The target is a DUF4325 domain-containing protein from Treponema.

Target sequence: MEYQMDKYGTNITNEEVTSKLSNDIMKIINDTKDEIITLNFGNIKLLSTIAARSIFKPIADKYNLEKMFQRIEMLNVEKDLRVILNHALNSLVSET

Starting nanobody, numbered sequentially along the chain: QVKLQESGGGLVQPGESLTLSCAVSVRSFSTFDLGWYRQAPGKQREMVASIDRFGIRMYLDSVKGRFTVSRDNTKNTVKLQMNSLKPEDTAIYYCNADTEADDIETDYWGQGTQVTVSS

All structures and binding changes are computed predictions, unconfirmed by measurement.

The first mutant combines F54→M and I56→R in the binder's CDR2. Both original residues pack against target F69 and L89, with F54 also reaching N90 and V93, and I56 reaching M74. The mutant is predicted to bind less strongly than the starting nanobody, which remains the working design. No reliable binding pose emerges. Arginine's charge may suit this hydrophobic patch poorly, although the mutations are not tested separately.

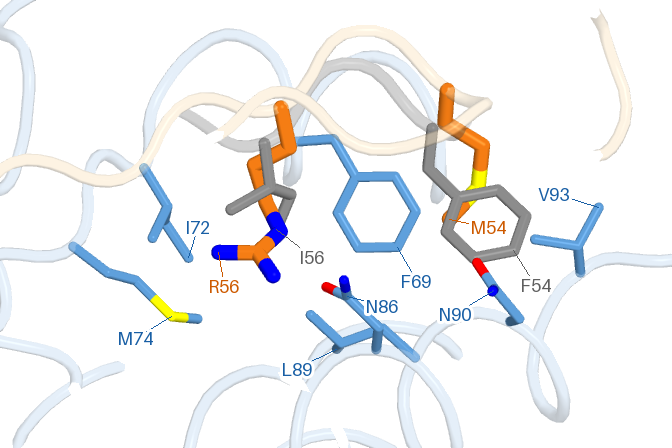
I56→R and F54→M near target F69, M74, L89 and V93, with old side chains in gray, new ones in orange and target residues in blue. Only one of the repeated predictions is pictured each time, with dashes for its possible hydrogen bonds; a bond that most other predictions lack is treated as absent in the text.

F54→I is paired with R57→Y, replacing a CDR2 arginine that forms a salt bridge with target E73 and hydrogen bonds with the backbone of Q70 and M74. Introducing the pair lowers predicted affinity, and it is dropped. The complex cannot be modelled with confidence. Losing the charge opposite E73 is one plausible cause.

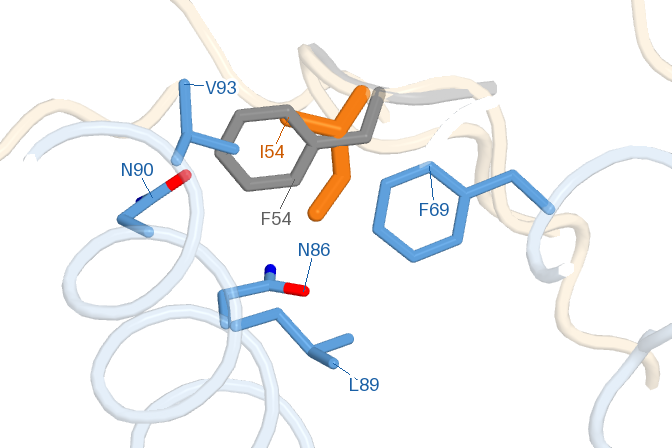
F54→I near target F69, L89, N90 and V93.

Y59→R and D107→I alter two loops together. In CDR2, Y59 rests against target E73 and bonds through its backbone to M74 and N76, while D107 in CDR3 forms a salt bridge with target K79. This mutant underperforms the working design in predicted binding and is set aside. Its placement is uncertain, but it gives up both an aromatic ring and a complementary charge, and either could matter.

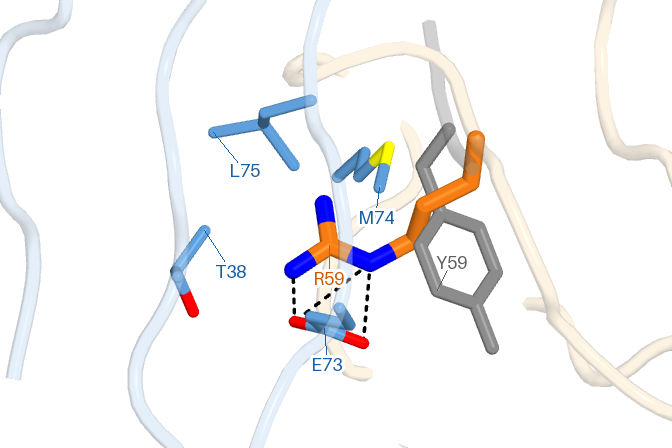
Y59→R near target T38, E73, M74 and L75.

R53→S shortens a CDR2 residue that only grazes target N90. The mutation is expected to weaken binding, so R53 stays. No dependable pose is found, and so marginal a contact does not explain the result.

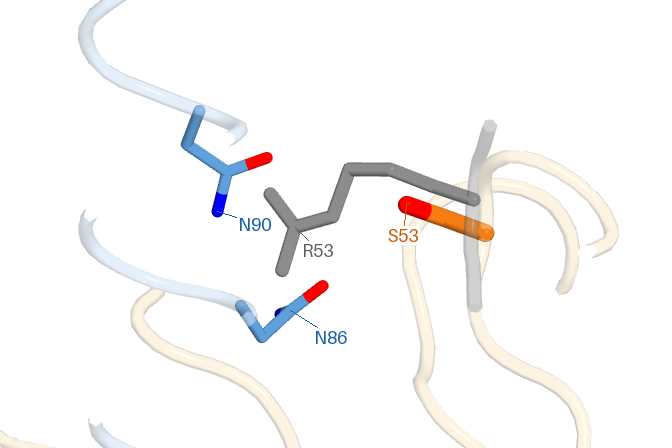
R53→S near target N86 and N90.

I56→L moves the branch point of the side chain lying against target F69, M74 and L89. Carrying it, the binder is predicted to bind better, and it becomes the working design. L56 keeps F69 and M74 but exchanges L89 for I72. Binder K64 gains a salt bridge with target E73, while R57 loses its bond to Q70 and its packing on E73. Leucine's shape probably fits this hydrophobic site better.

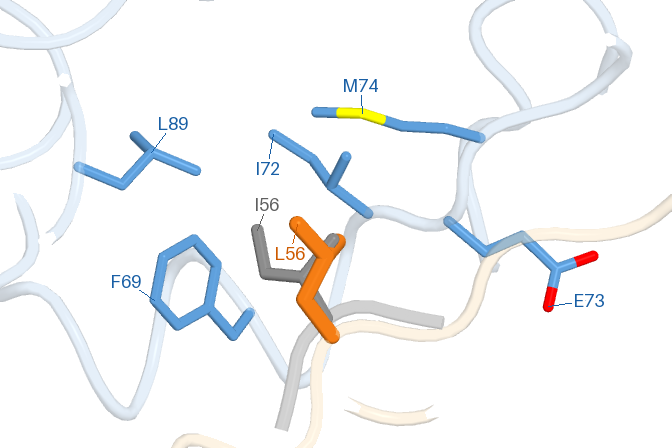
I56→L near target F69, I72, M74 and L89.

Y59→H replaces the ring beside target E73, and D98→L replaces a CDR3 aspartate that paired with target R82 at the start but has no stable contact in the working design. The mutant is predicted to bind less strongly and is not kept. Without a trustworthy pose, the loss cannot be assigned to the smaller, more polar ring or to the missing charge.

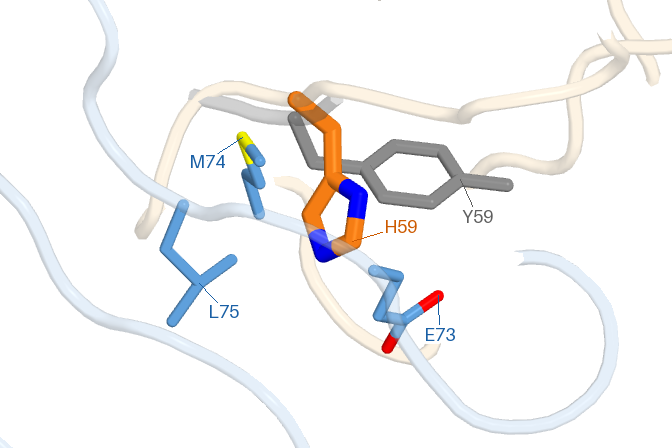
Y59→H near target E73, M74 and L75.

F54→A removes the ring touching target F69, N90 and V93, while M58→F puts a ring in place of the CDR2 methionine lying on target M74, V77 and R82. Together they leave predicted affinity about the same, and neither is adopted here. A54 reaches only F69, whereas F58 keeps methionine's partners and adds L85 and N86. Fuller packing at 58 may offset thinner packing at 54.

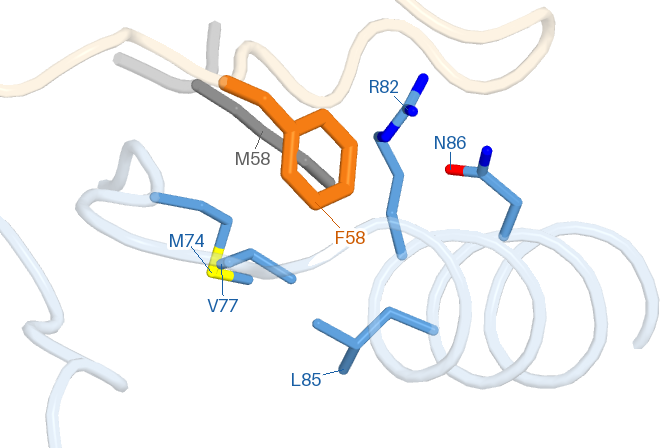
M58→F near target M74, V77, R82, L85 and N86.

M58→F is next combined with Y59→F, which removes the hydroxyl from the ring beside target E73. This mutant outperforms the working design in predicted binding, and both mutations are carried forward. Each phenylalanine keeps its predecessor's contacts. Binder R57 gains a hydrogen bond to the backbone of target I72, and K64 loses its salt bridge with E73. A rigid ring may fill the site at 58 better than flexible methionine, but this mutant cannot divide the credit.

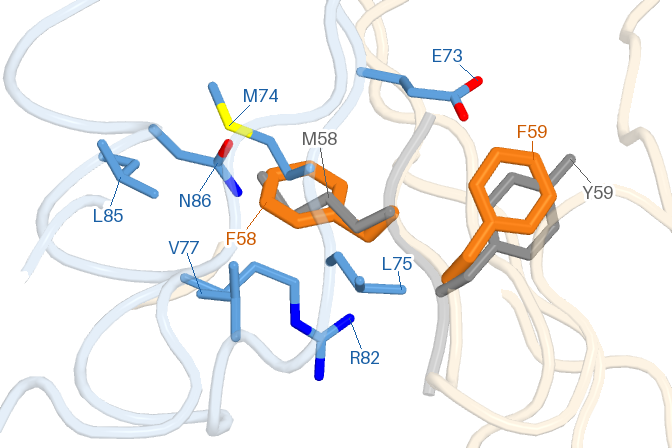
M58→F and Y59→F near target E73, M74, V77 and R82.

F54→T places a small polar residue where the ring meets target F69, L89, N90 and V93, and E105→L replaces a CDR3 glutamate with no lasting target contact. The pair is expected to improve binding and joins the working design. T54 keeps all those partners except L89, and L105 brushes target V83. Binder R53 now packs against N90, E100 hydrogen-bonds to H87, and R57 shifts a backbone contact from I72 to Q70. The gain may come from this resettling or from leucine offering V83 a nonpolar neighbour.

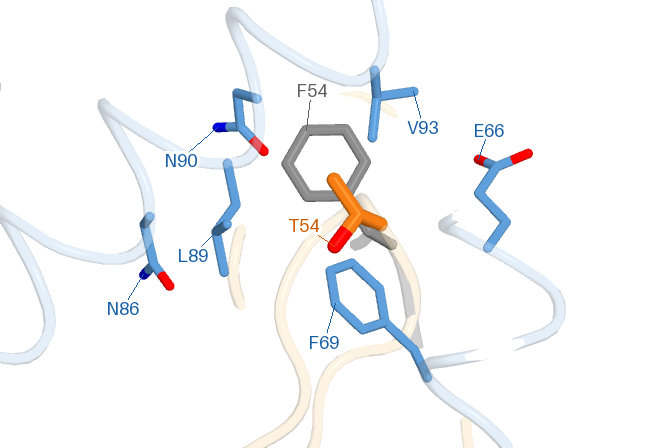
F54→T near target F69, L89, N90 and V93.

F32→Y adds a hydroxyl to a CDR1 residue with no persistent target contact, while T54→F restores the ring opposite target F69, N90 and V93. Carrying both, the binder is predicted to bind worse, and the working design stands. Y32 still makes no steady contact, and F54 has the same partners as threonine. Packing is lost between binder R53 and target N90, and between binder E100 and target H87, so the cost may be indirect.

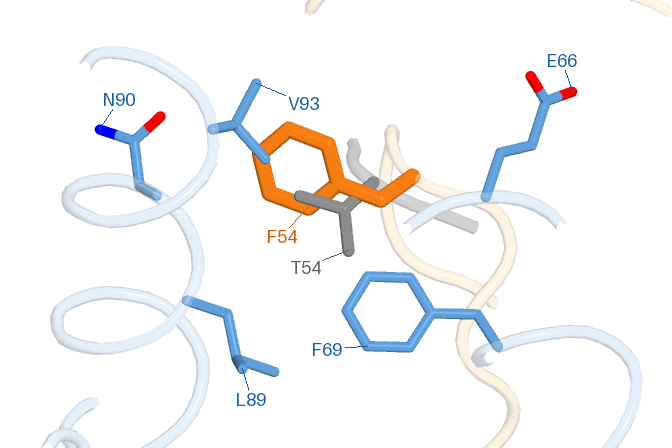
T54→F near target F69, N90 and V93.

R57→K and F58→E change adjacent CDR2 residues. R57 bonds to the backbone of target F69, Q70 and M74 and pairs with E73, while F58 covers M74, V77 and R82. The mutant is predicted to bind far less strongly and is discarded. No convincing pose is obtained. Glutamate would probably bury a charge against M74 and V77, despite the nearby R82, and lysine cannot reproduce arginine's spread of hydrogen bonds. Either could contribute.

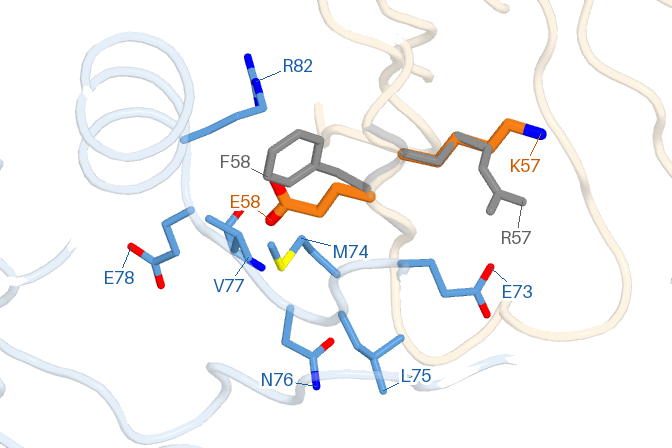
F58→E and R57→K near target E73, M74, V77 and R82, with the mutant laid onto the earlier design's pose.

F59→Y returns the hydroxyl to the ring beside target E73. Introducing it keeps predicted affinity about level, and F59 is retained. Y59 makes the same packing and backbone contacts, although binder E100 no longer packs against target H87. The hydroxyl seems unimportant, which suggests that M58→F supplied the earlier gain when the two positions changed together.

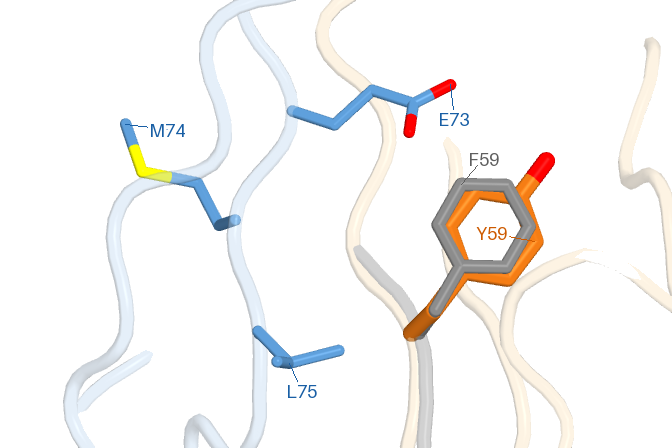
F59→Y near target E73, M74 and L75.

R57→I and F59→G remove two side chains that engage target E73, one by charge and the other by packing. This mutant underperforms the working design in predicted binding and is not taken further. The backbone bonds to target M74 and N76 survive, but the contacts these positions made with E73, F69 and Q70 disappear. Binder Y37 also loses its hydrogen bond to target R82. Backbone pairing apparently needs side-chain support, and glycine may also loosen the strand.

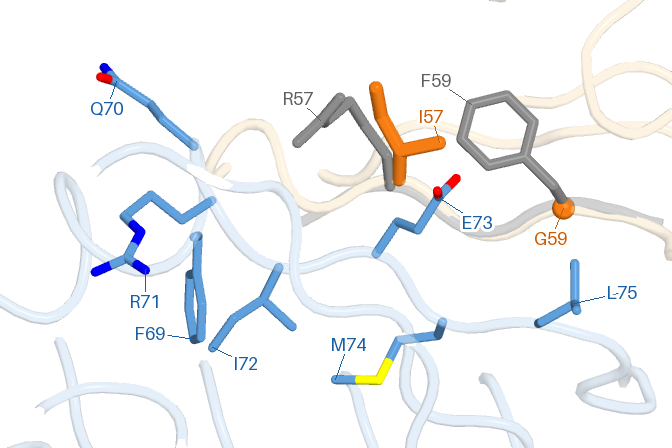
R57→I and F59→G near target F69, Q70, E73 and M74.

D52→A trims a CDR2 aspartate lying against target N86, and E100→T shortens the CDR3 glutamate that packs against and hydrogen-bonds to target H87. The pair is expected to improve binding, and both enter the working design. The new residues only skim those partners, while binder D33 and F58 gain packing against N86. Removing acidic groups may ease the cost of burying charge or let neighbours settle closer, though neither mutation is isolated.

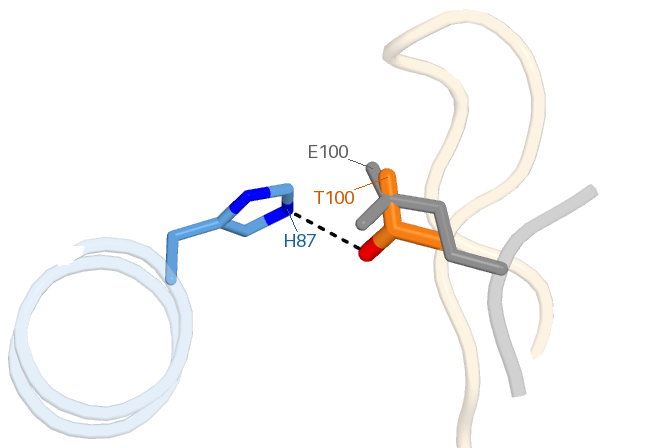
E100→T near target H87.

T54→F and F59→Y restore the original aromatics, at the positions facing target F69, N90 and V93 and target E73 respectively. Carrying them, the binder is predicted to bind much like the working design, which is kept. F54 additionally reaches target E66, and Y59 repeats the contacts of F59. The extra reach brings no evident benefit.

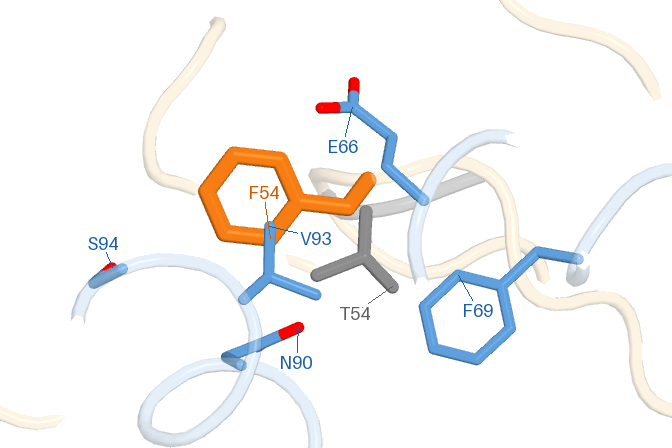
T54→F near target E66, F69, N90 and V93.

F32→Y and T54→F are now tried on the design containing A52 and T100, where F32 still lacks a stable contact and T54 meets target F69, N90 and V93. The mutant is predicted to bind about as strongly as the working design and does not replace it. F54 again adds E66, and Y32 finds no steady partner. The pair's earlier penalty therefore seems to depend on its surroundings, perhaps because E100 was then present to be disturbed.

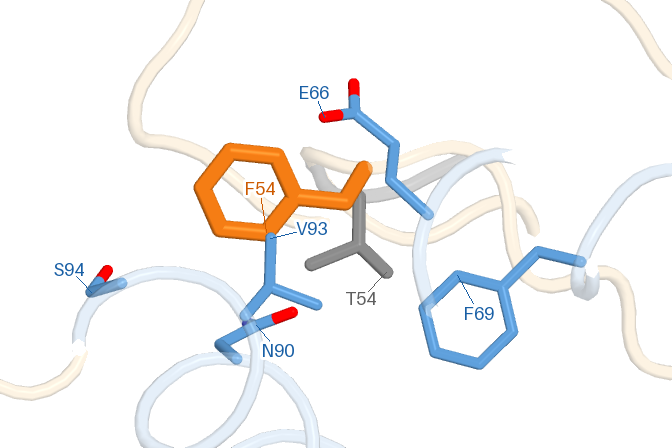
T54→F near target E66, F69, N90, V93 and S94.

F58→W enlarges the ring on target M74, V77, R82 and N86, and L105→F enlarges the side chain against target V83. Introducing both sharply lowers predicted affinity, so neither is kept. W58 holds the same partners and adds L85, while F105 still meets V83. The contacts do not explain the loss, although crowding at either site is possible.

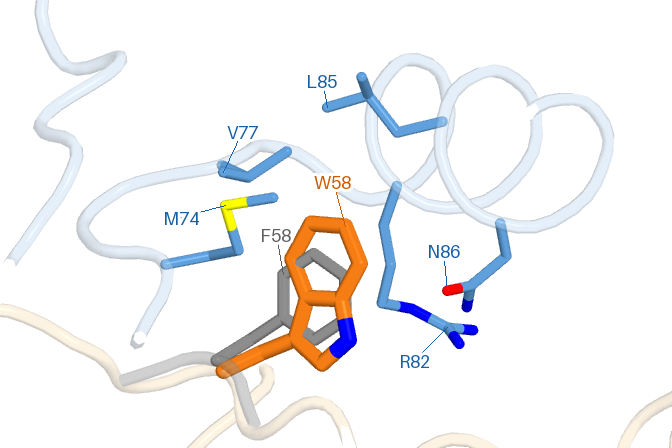
F58→W near target M74, V77, R82, L85 and N86.

The best design overall carries D52→A, F54→T, I56→L, M58→F, Y59→F, E100→T and E105→L. It has a confidently modelled interface and is predicted to bind far better than the starting nanobody.

Final sequence: QVKLQESGGGLVQPGESLTLSCAVSVRSFSTFDLGWYRQAPGKQREMVASIARTGLRFFLDSVKGRFTVSRDNTKNTVKLQMNSLKPEDTAIYYCNADTTADDILTDYWGQGTQVTVSS

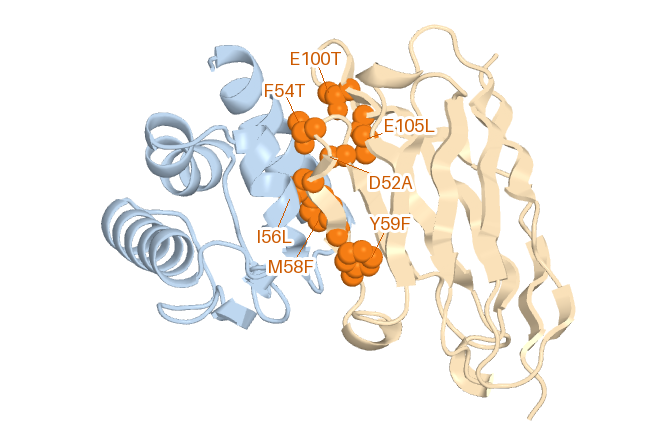
The whole final complex, with the target in pale blue, the binder in pale orange and side chains that differ from the start as orange spheres.

The predictions favor a binder whose CDR2 carries the interface, pairing its backbone at positions 57 and 59 with target M74 and N76. Along this stretch they favor leucine at 56 against target F69, I72 and M74, arginine at 57 for E73 and the nearby backbone, phenylalanine at 58 over M74, V77 and R82, and either phenylalanine or tyrosine at 59. R53 is worth keeping beside target N90, while position 54 accepts threonine or phenylalanine in the final setting.

Around this core, the favored design keeps binder D33 on target N86, framework D61 and K64 against L75, and the salt bridges from D98 to R82 and from D107 to K79. It has small uncharged residues at 52 and 100, and leucine at 105 against target V83. The predictions discourage charge at 56 or 58, replacing R57, removing the six-membered ring at 59, and enlarging 58 and 105 together. Most of these cautions come from paired mutations, so they apply more firmly to the combinations tried than to any single residue.